# Mutating a nanobody against an Oscillospiraceae DUF1492 domain-containing protein

Target sequence: MSTKEWLSRAWKIDNEITALERELLSAKERMLSVTAHYSDIKVQTSKSNKTEDATLKYIEYKNKLECHIDDLYAVKCEIADAISKVTNPTYRTLLELRYLRYMTWEKIAVELDITFQWVHVLHKRALKKIKTVD

Starting nanobody, numbered sequentially along the chain: EVQLVESGGGLVQAGGSLRLSCAASGRTSSTLFMGWFRQAPGKERTFVARIFLRRGRTYYADSVKGRFTISRDNAKNTVYLQMNSLKPEDTAIYYCAAAERVYTNRYYDYWGQGTQVTVSS

Co-folded model of the target and the binder:
């Protein structure tokens, strides 16, 4: 895996976290739909068991999704750590703007007050300074 | 808003041990992970260790692996750094940090004031 591909994983990780957060919301809505259905039927211990079962299944699934989100943040931390170890402040800032803040090359050139062509030269040099974790 | 207070720093002989504490207060329920950084005189702040609060997953800088252990006490909202086999190069101000999300090169949102650790030869 190239250094550029390795750094680009932060954006894919953010997208996956977003998808998992949407799934958490969807799972909660499904659980609440079950409990609302049985609460509208005003009696019965068997109805109470079904809402309890739906709630417990939701809690278990929620814990699984949240653990997966934590693991994704751990990988993103590894990427951020690698960028933070770059000693040249211009290279470090360029890599932060591109791979952690997802700025376009045009906006990076403006931010660093350099030409668009020079941004790409600095990018190539900055990538050579990255030491990936295993 | 989260406030972090470090304690436990001091002077210790090489080969000795210290335990640092970081007490978190305020809105701590959304904190994802906490960690320790250190800054030696004239050098940049560097990563030491981090712990993810939900499952306790830990990460260490290579320079401290096997000597330092990060841990937490959820009931006290406190994170610890047990430092064993201390070396003079471990001399630094140690900072606690906490994060609610990872985003920029400042992927920790809150920082403590730091505690001095000095290791004499």
């Amino acid at each position: 895996m190239s250094t550029k591909e390795w750094l680009s994983r932060a954006w894919k990780i953010d997208n996956e976290i977003t998808a998992l957060e949407r799934e958490l919301l969807s799972a909660k809505e499904r659980m609440l739909s079950v409990t609302a259905h049985y609460s509208d039927i005003k009696v019965q211990t068997s109805k109470s068991n079904k809402t309890e079962d739906a709630t417990l299944k939701y809690i278990e699934y929620k814990n699984k999704l949240e653990c997966h989100i934590d693991d994704l943040y751990a990988v993103k931390c590894e990427i951020a750590d690698a960028i933070s170890k770059v000693t040249n402040p211009t290279y470090r800032t360029l890599l932060e703007l591109r791979y952690l803040r997802y700025m376009t090359w045009e906006k990076i050139a403006v931010e660093l007050d350099i030409t668009f062509q020079w941004v790409h030269v600095l990018h190539k040099r900055a990538l050579k300074k990255i030491k990936t974790v295993d | 808003e989260v406030q972090l207070v470090e304690s436990g720093g001091g002077l210790v002989q090489a080969g000795g041990s210290l335990r640092l504490s970081c007490a978190a207060s305020g809105r701590t329920s959304s904190t994802l992970f906490m960690g320790w950084f250190r800054q030696a005189p004239g050098k940049e702040r560097t990563f030491v260790a981090r712990i993810f609060l939900r499952r306790g997953r830990t990460y260490y800088a290579d320079s401290v692996k096997g000597r330092f252990t990060i841990s937490r006490d959820n009931a006290k909202n406190t994170v610890y750094l047990q430092m064993n086999s201390l070396k003079p190069e471990d001399t630094a101000i140690y900072y606690c940090a906490a994060a609610e999300r990872v985003y920029t090169n400042r992927y920790y949102d809150y920082w403590g004031q730091g505690t001095q650790v000095t290791v004499s030869s």

All structures and outcomes here were computed rather than measured, with each mutation judged by its predicted interface.

## 1. Y103Q+Y107I

The CDR3 pair Y103Q+Y107I ranked higher than the starting design and became the template. Binder Tyr103 had only grazed target Lys76, whereas Gln103 hydrogen-bonded to the backbone of target Asp14. At binder position 107, isoleucine gave up tyrosine's hydrogen bond to target Asp81, kept the contact with Ala80 and added one with Lys76. Either mutation could have supplied the gain.

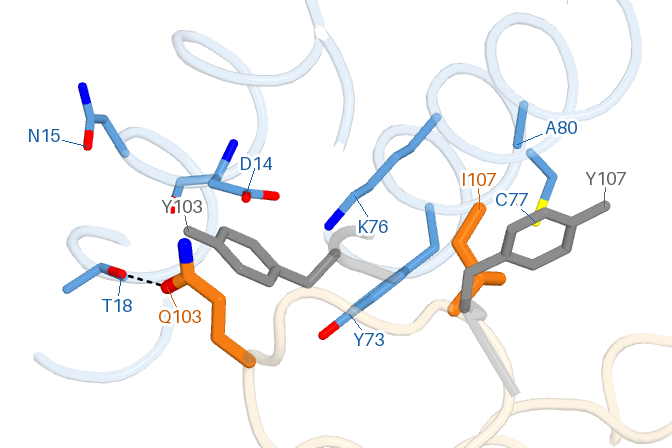
Y103Q+Y107I near target Asp14, Lys76 and Ala80, with the old binder laid onto the new pose (old side chains gray, new ones orange, target residues blue). Dashes in these pictures mark polar contacts in a single prediction; the text goes by what most predictions agree on, which may be fewer bonds.

## 2. F52Q+Q103D

Predicted affinity fell sharply with F52Q+Q103D. In the template, Phe52 of CDR2 lay against target Asp70, Tyr73 and Ala74, but the variant could not be placed reliably. Glutamine may cover that stretch of helix poorly, and aspartate at 103 may be repelled by target Asp14, to which Gln103 had hydrogen-bonded.

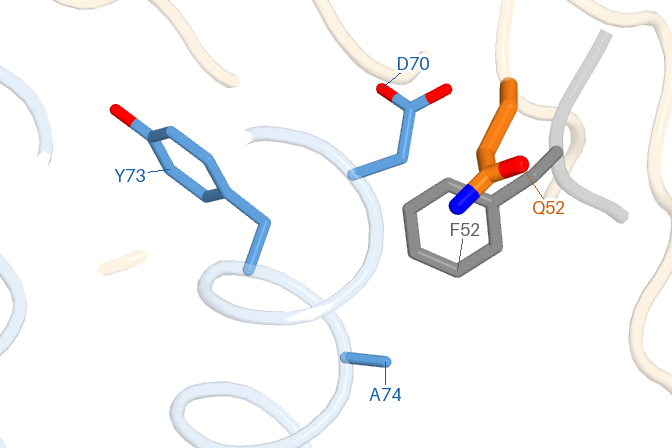
F52Q beside target Asp70, Tyr73 and Ala74.

## 3. F33L+R50F

F33L+R50F was a far poorer predicted binder, with no dependable binding pose. Phe33 in CDR1 had touched target Tyr73 and Cys77, while Arg50 in CDR2 had rested on Cys77 and formed a salt bridge with Asp81. Phenylalanine cannot replace that charge pairing, which makes R50F a plausible cause.

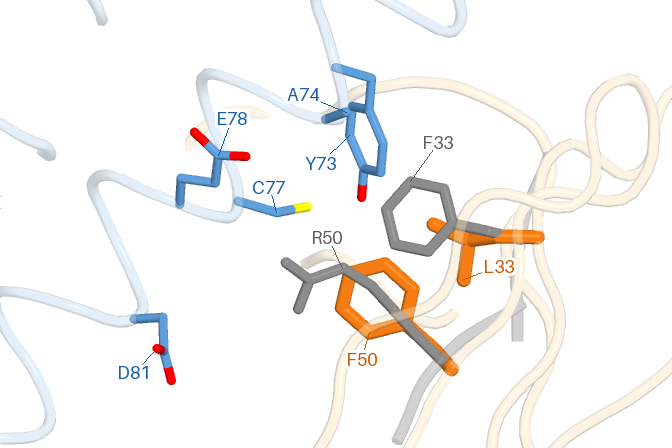
F33L+R50F with target Tyr73, Cys77 and Asp81.

## 4. R57E+R106S

R57E+R106S ranked far higher, and both mutations were carried forward. The contacts do not explain why. In CDR2, Arg57's salt bridge with target Asp71 gave way to a glutamate near the same acid, normally an unfavorable pairing. Position 106 in CDR3 had no consistent target contact as either arginine or serine.

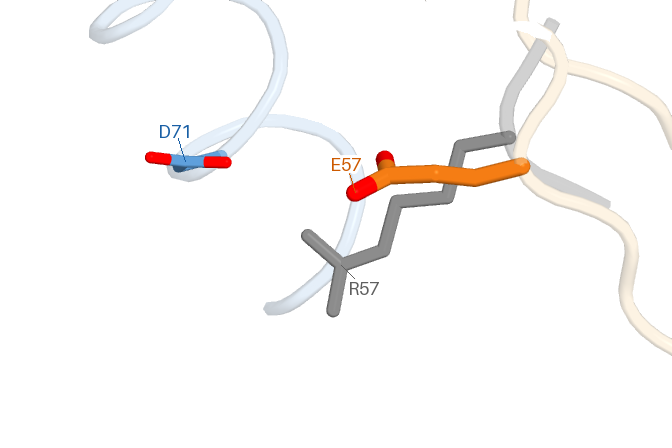
R57E next to target Asp71.

## 5. R50H+F52K

The variant R50H+F52K ranked far below the new template, and its placement was uncertain. Histidine is shorter than arginine and mostly uncharged, so it probably could not maintain binder Arg50's salt bridge with target Asp81. Lysine, meanwhile, put a flexible, charged chain where the binder's Phe52 ring had covered target Asp70, Tyr73 and Ala74.

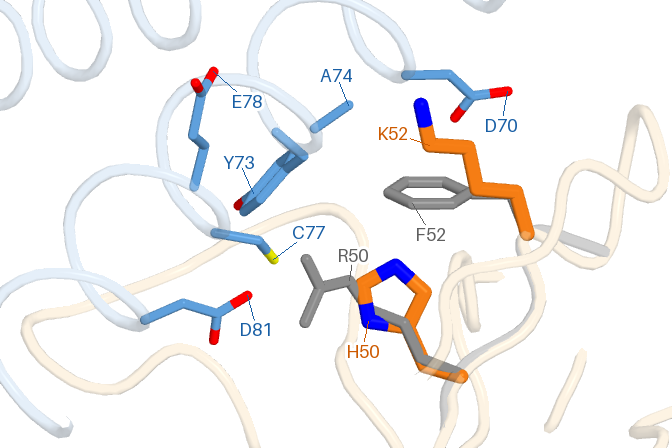
R50H+F52K laid onto the template's pose, with target Asp70, Tyr73, Ala74 and Asp81.

## 6. F52P+R54Y

Combining F52P+R54Y in CDR2 was expected to reduce affinity greatly, and no convincing complex emerged. Proline removed the ring lying on target Tyr73 and Ala74 and may also have distorted the loop. Tyrosine at 54 lacked the positive charge that had paired binder Arg54 with target Glu66 and Asp70.

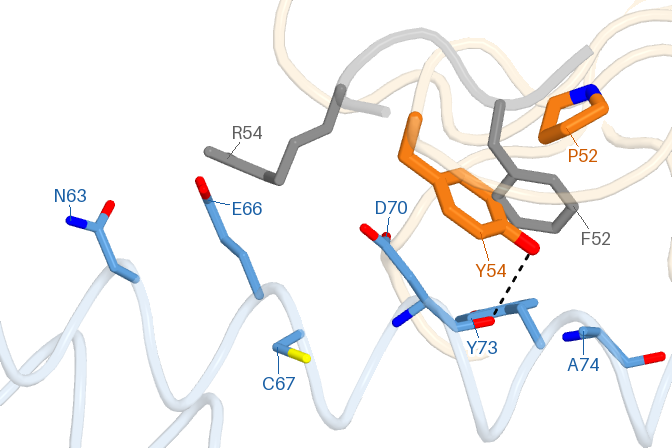
F52P+R54Y near target Glu66, Asp70, Tyr73 and Ala74.

## 7. R50I+Q103L

With R50I+Q103L, the design ranked much worse and found no clear pose. Binder Arg50 had paired with target Asp81, and in this template Gln103 sat against target Asp14 and Ile17 while hydrogen-bonding to Tyr73. Hydrocarbon side chains can make neither polar interaction, so either loss may have mattered.

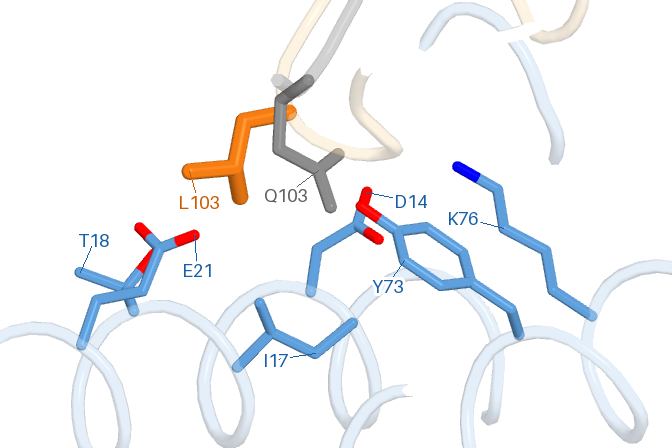
Q103L among target Asp14, Ile17 and Tyr73.

## 8. R101Y

The single CDR3 mutation R101Y made a much poorer predicted binder. Binder Arg101 had formed salt bridges with target Glu21 and Glu66, plus a backbone hydrogen bond to Tyr73. With tyrosine there, the binding geometry became uncertain. The loop may have relied on those charge pairs, at least in this sequence context.

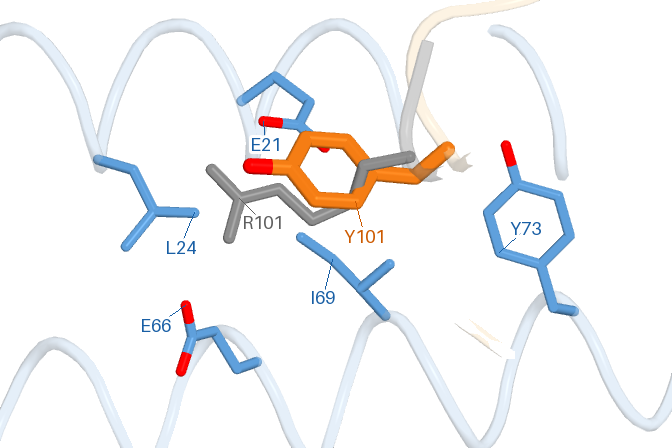
R101Y laid onto the template's pose, near target Glu21, Glu66, Ile69 and Tyr73.

## 9. F33L

Predicted affinity rose with F33L alone, and this variant became the template. The smaller leucine stayed on target Tyr73 but let go of Cys77, and neighboring contacts shifted. Binder Leu32 reached target Ile69, Phe52 traded target Asp70 for Cys77, and Arg54 settled against target Asp70. Binder Arg55 left target Cys67, and Glu57 no longer sat close to target Asp71.

Less bulk at 33 may have let the loops seat better on the helix. The result also pointed to R50F as the likelier problem in variant 3, although the template had since changed.

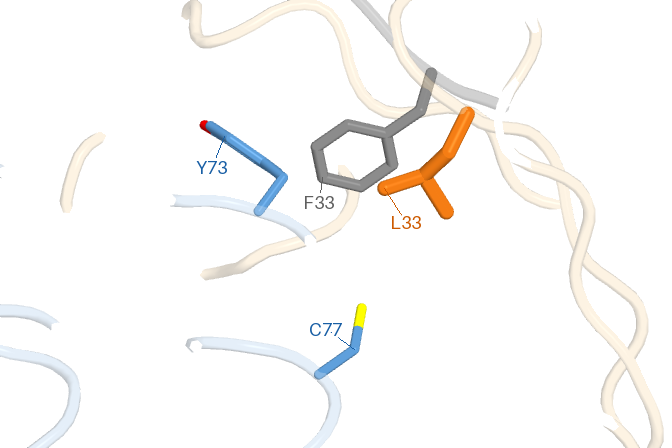
F33L beside target Tyr73 and Cys77.

## 10. R101Y+V102S

R101Y+V102S ranked about level with the template and was not kept. Binder Tyr101 preserved arginine's contacts with target Ile69 and Tyr73 and replaced the Glu21 salt bridge with a hydrogen bond. Binder Val102 had lacked a steady partner, but Ser102 and nearby Glu100 gained backbone hydrogen bonds to target Tyr73. Binder Arg54 lost its salt bridge with target Glu66.

A charge at 101 was therefore not indispensable. Ser102, the newly adopted Leu33 or both may explain why tyrosine fared better than in variant 8.

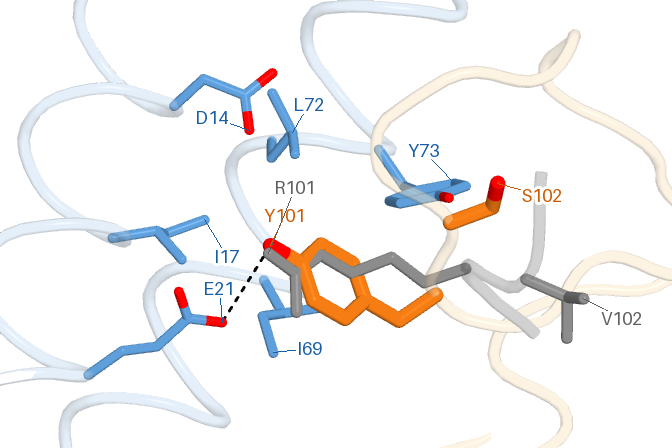
R101Y+V102S with target Glu21, Ile69 and Tyr73.

## 11. R101Q+Y108V

A large fall in predicted affinity followed R101Q+Y108V. Binder Gln101 only brushed the target residues that arginine had engaged, Glu21, Ile69 and Tyr73. Also in CDR3, Val108 lost tyrosine's faint contact with target Cys77. Binder Ile107 picked up target Ala80, but the packing gained in variant 9 disappeared. Glutamine may fill its site less well than arginine or tyrosine, though Y108V could also have contributed.

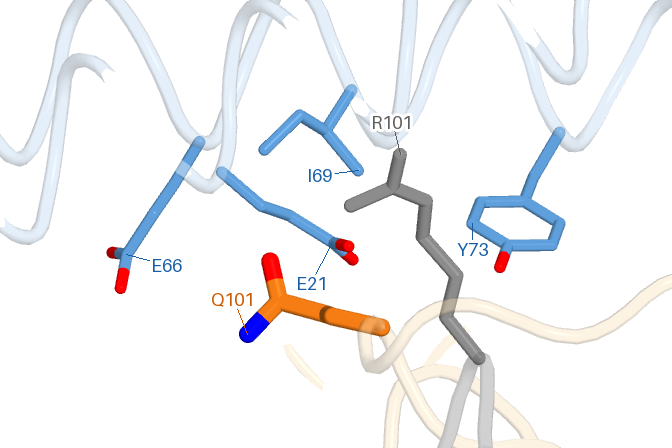
R101Q near target Glu21, Ile69 and Tyr73, with the old binder laid onto the new pose.

## 12. R55E+R101W

R55E+R101W ranked far lower and yielded no trustworthy complex. The first mutation reversed the charge of Arg55 in CDR2, which had paired with target Asp71. The second removed binder Arg101's salt bridge with target Glu21 and introduced a ring that may be too bulky beside Ile69 and Tyr73. Their effects could not be separated.

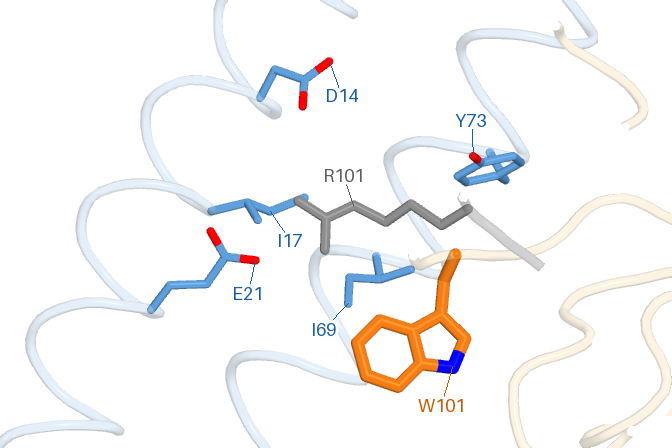
R101W laid onto the template's pose, with target Glu21, Ile69 and Tyr73.

## 13. R50K+F52N

Predicted affinity dropped steeply for R50K+F52N, whose position on the target was unresolved. Lysine kept binder Arg50's charge but has less reach and fewer ways to hydrogen-bond with target Asp81. Small, polar asparagine was probably a poor substitute for Phe52 against target Tyr73, Ala74 and Cys77. Whether lysine alone would serve remained open.

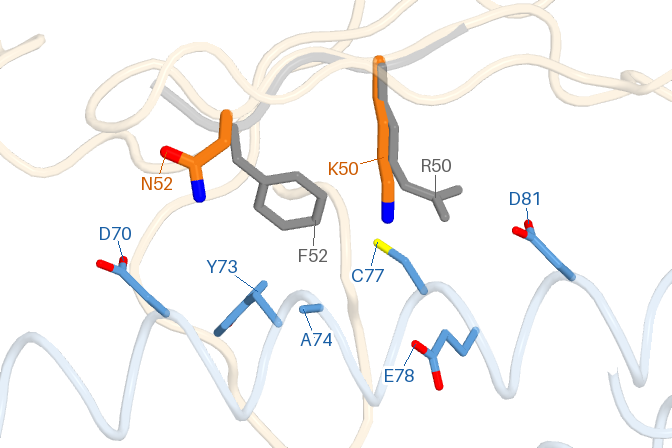
R50K+F52N laid onto the template's pose, near target Tyr73, Ala74, Cys77 and Asp81.

## 14. R55Q+I107T

The pair R55Q+I107T ranked much worse, without a well-defined pose. Neutral glutamine could not reproduce binder Arg55's salt bridge with target Asp71. Threonine offered less hydrophobic surface where binder Ile107 had nestled against target Tyr73, Lys76 and Cys77. Either loss might account for the result.

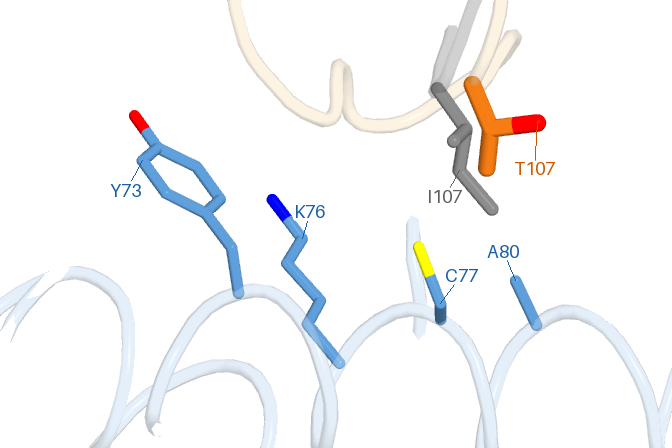
I107T beside target Tyr73, Lys76, Cys77 and Ala80.

## 15. F52L

On its own, F52L was expected to reduce affinity. Leucine still touched target Ala74 but no longer reached Tyr73 or Cys77. Elsewhere, binder Arg54 lost its salt bridge with target Glu66, and binder Arg101 gained a backbone hydrogen bond to target Tyr73. Hydrophobicity alone seemed insufficient at 52, where the broad ring probably helps span a turn of the target helix.

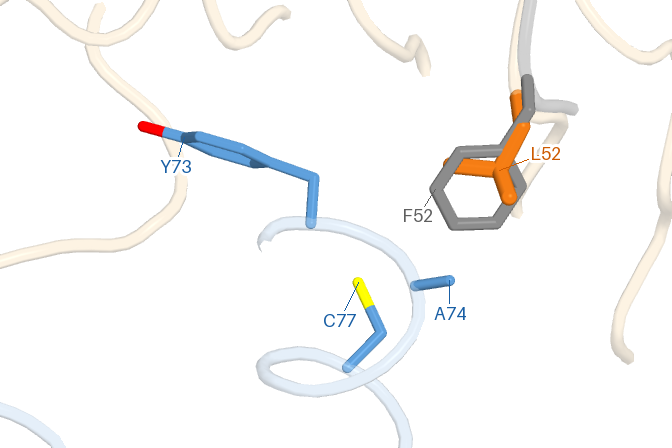
F52L with target Tyr73, Ala74 and Cys77.

## 16. L33F+A99S

L33F+A99S ranked lower than the template. Restoring binder Phe33 recovered its contact with target Cys77, and other earlier contacts returned, but binder Leu32, Phe52 and Arg54 lost the packing gained in variant 9. In CDR3, Ser99 only skimmed target Tyr73, on which alanine had rested. This fitted a preference for leucine at 33, though serine may have shared the cost.

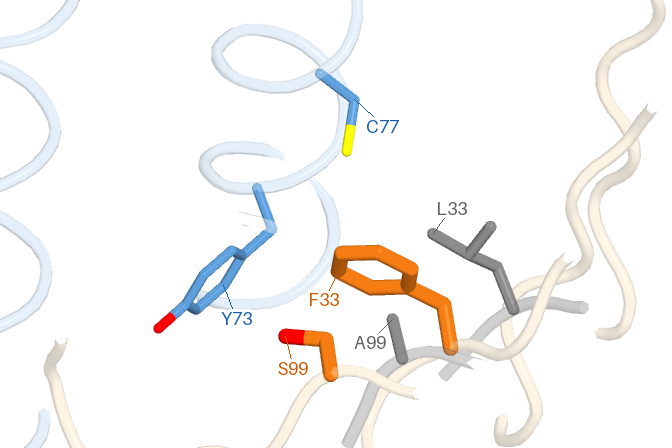
L33F+A99S near target Tyr73 and Cys77.

## The resulting design

Variant 9 was the best overall. Carrying F33L+R57E+Y103Q+R106S+Y107I, it ranked far above the start and had a confidently predicted interface.

Final sequence: EVQLVESGGGLVQAGGSLRLSCAASGRTSSTLLMGWFRQAPGKERTFVARIFLRRGETYYADSVKGRFTISRDNAKNTVYLQMNSLKPEDTAIYYCAAAERVQTNSIYDYWGQGTQVTVSS

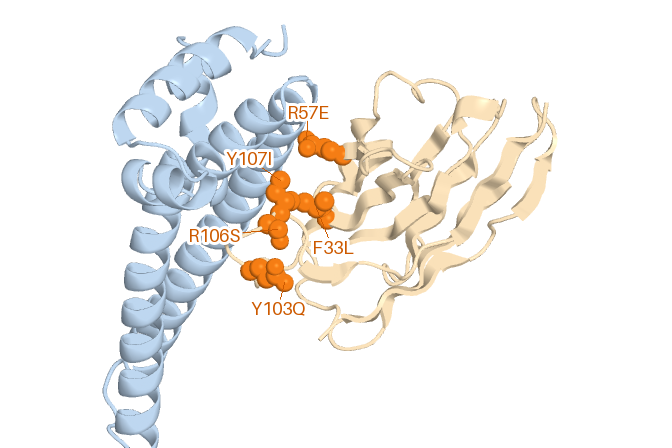
The whole final complex, with the target pale blue, the binder pale orange and side chains that differ from the start as orange spheres.

## What this target wants from a binder

The predictions favored hydrophobic cover for the target helix around Ile69, Tyr73, Ala74 and Cys77. Binder Leu32, Leu33, Phe52, Ala99 and Ile107 all converged on Tyr73. Size appeared to matter, with leucine preferred over phenylalanine at 33 and the reverse at 52.

Around that patch, the favored design paired binder arginines with target acids: Arg50 with Asp81, Arg54 with Glu66 and Asp70, Arg55 with Asp71, and Arg101 with Glu21. Framework Glu44 also paired with target Arg92, and binder Asn105 touched the target's own Arg101, but neither was varied.

The predictions argued against replacing binder Phe52 or the arginines at 50, 54 and 55, although those arginines were only changed alongside other mutations. At binder position 101, tyrosine matched arginine only with Leu33 and Ser102 present. Not every modelled salt bridge needed preserving, since the variant with Glu57 and Ser106 gave one up and ranked far higher.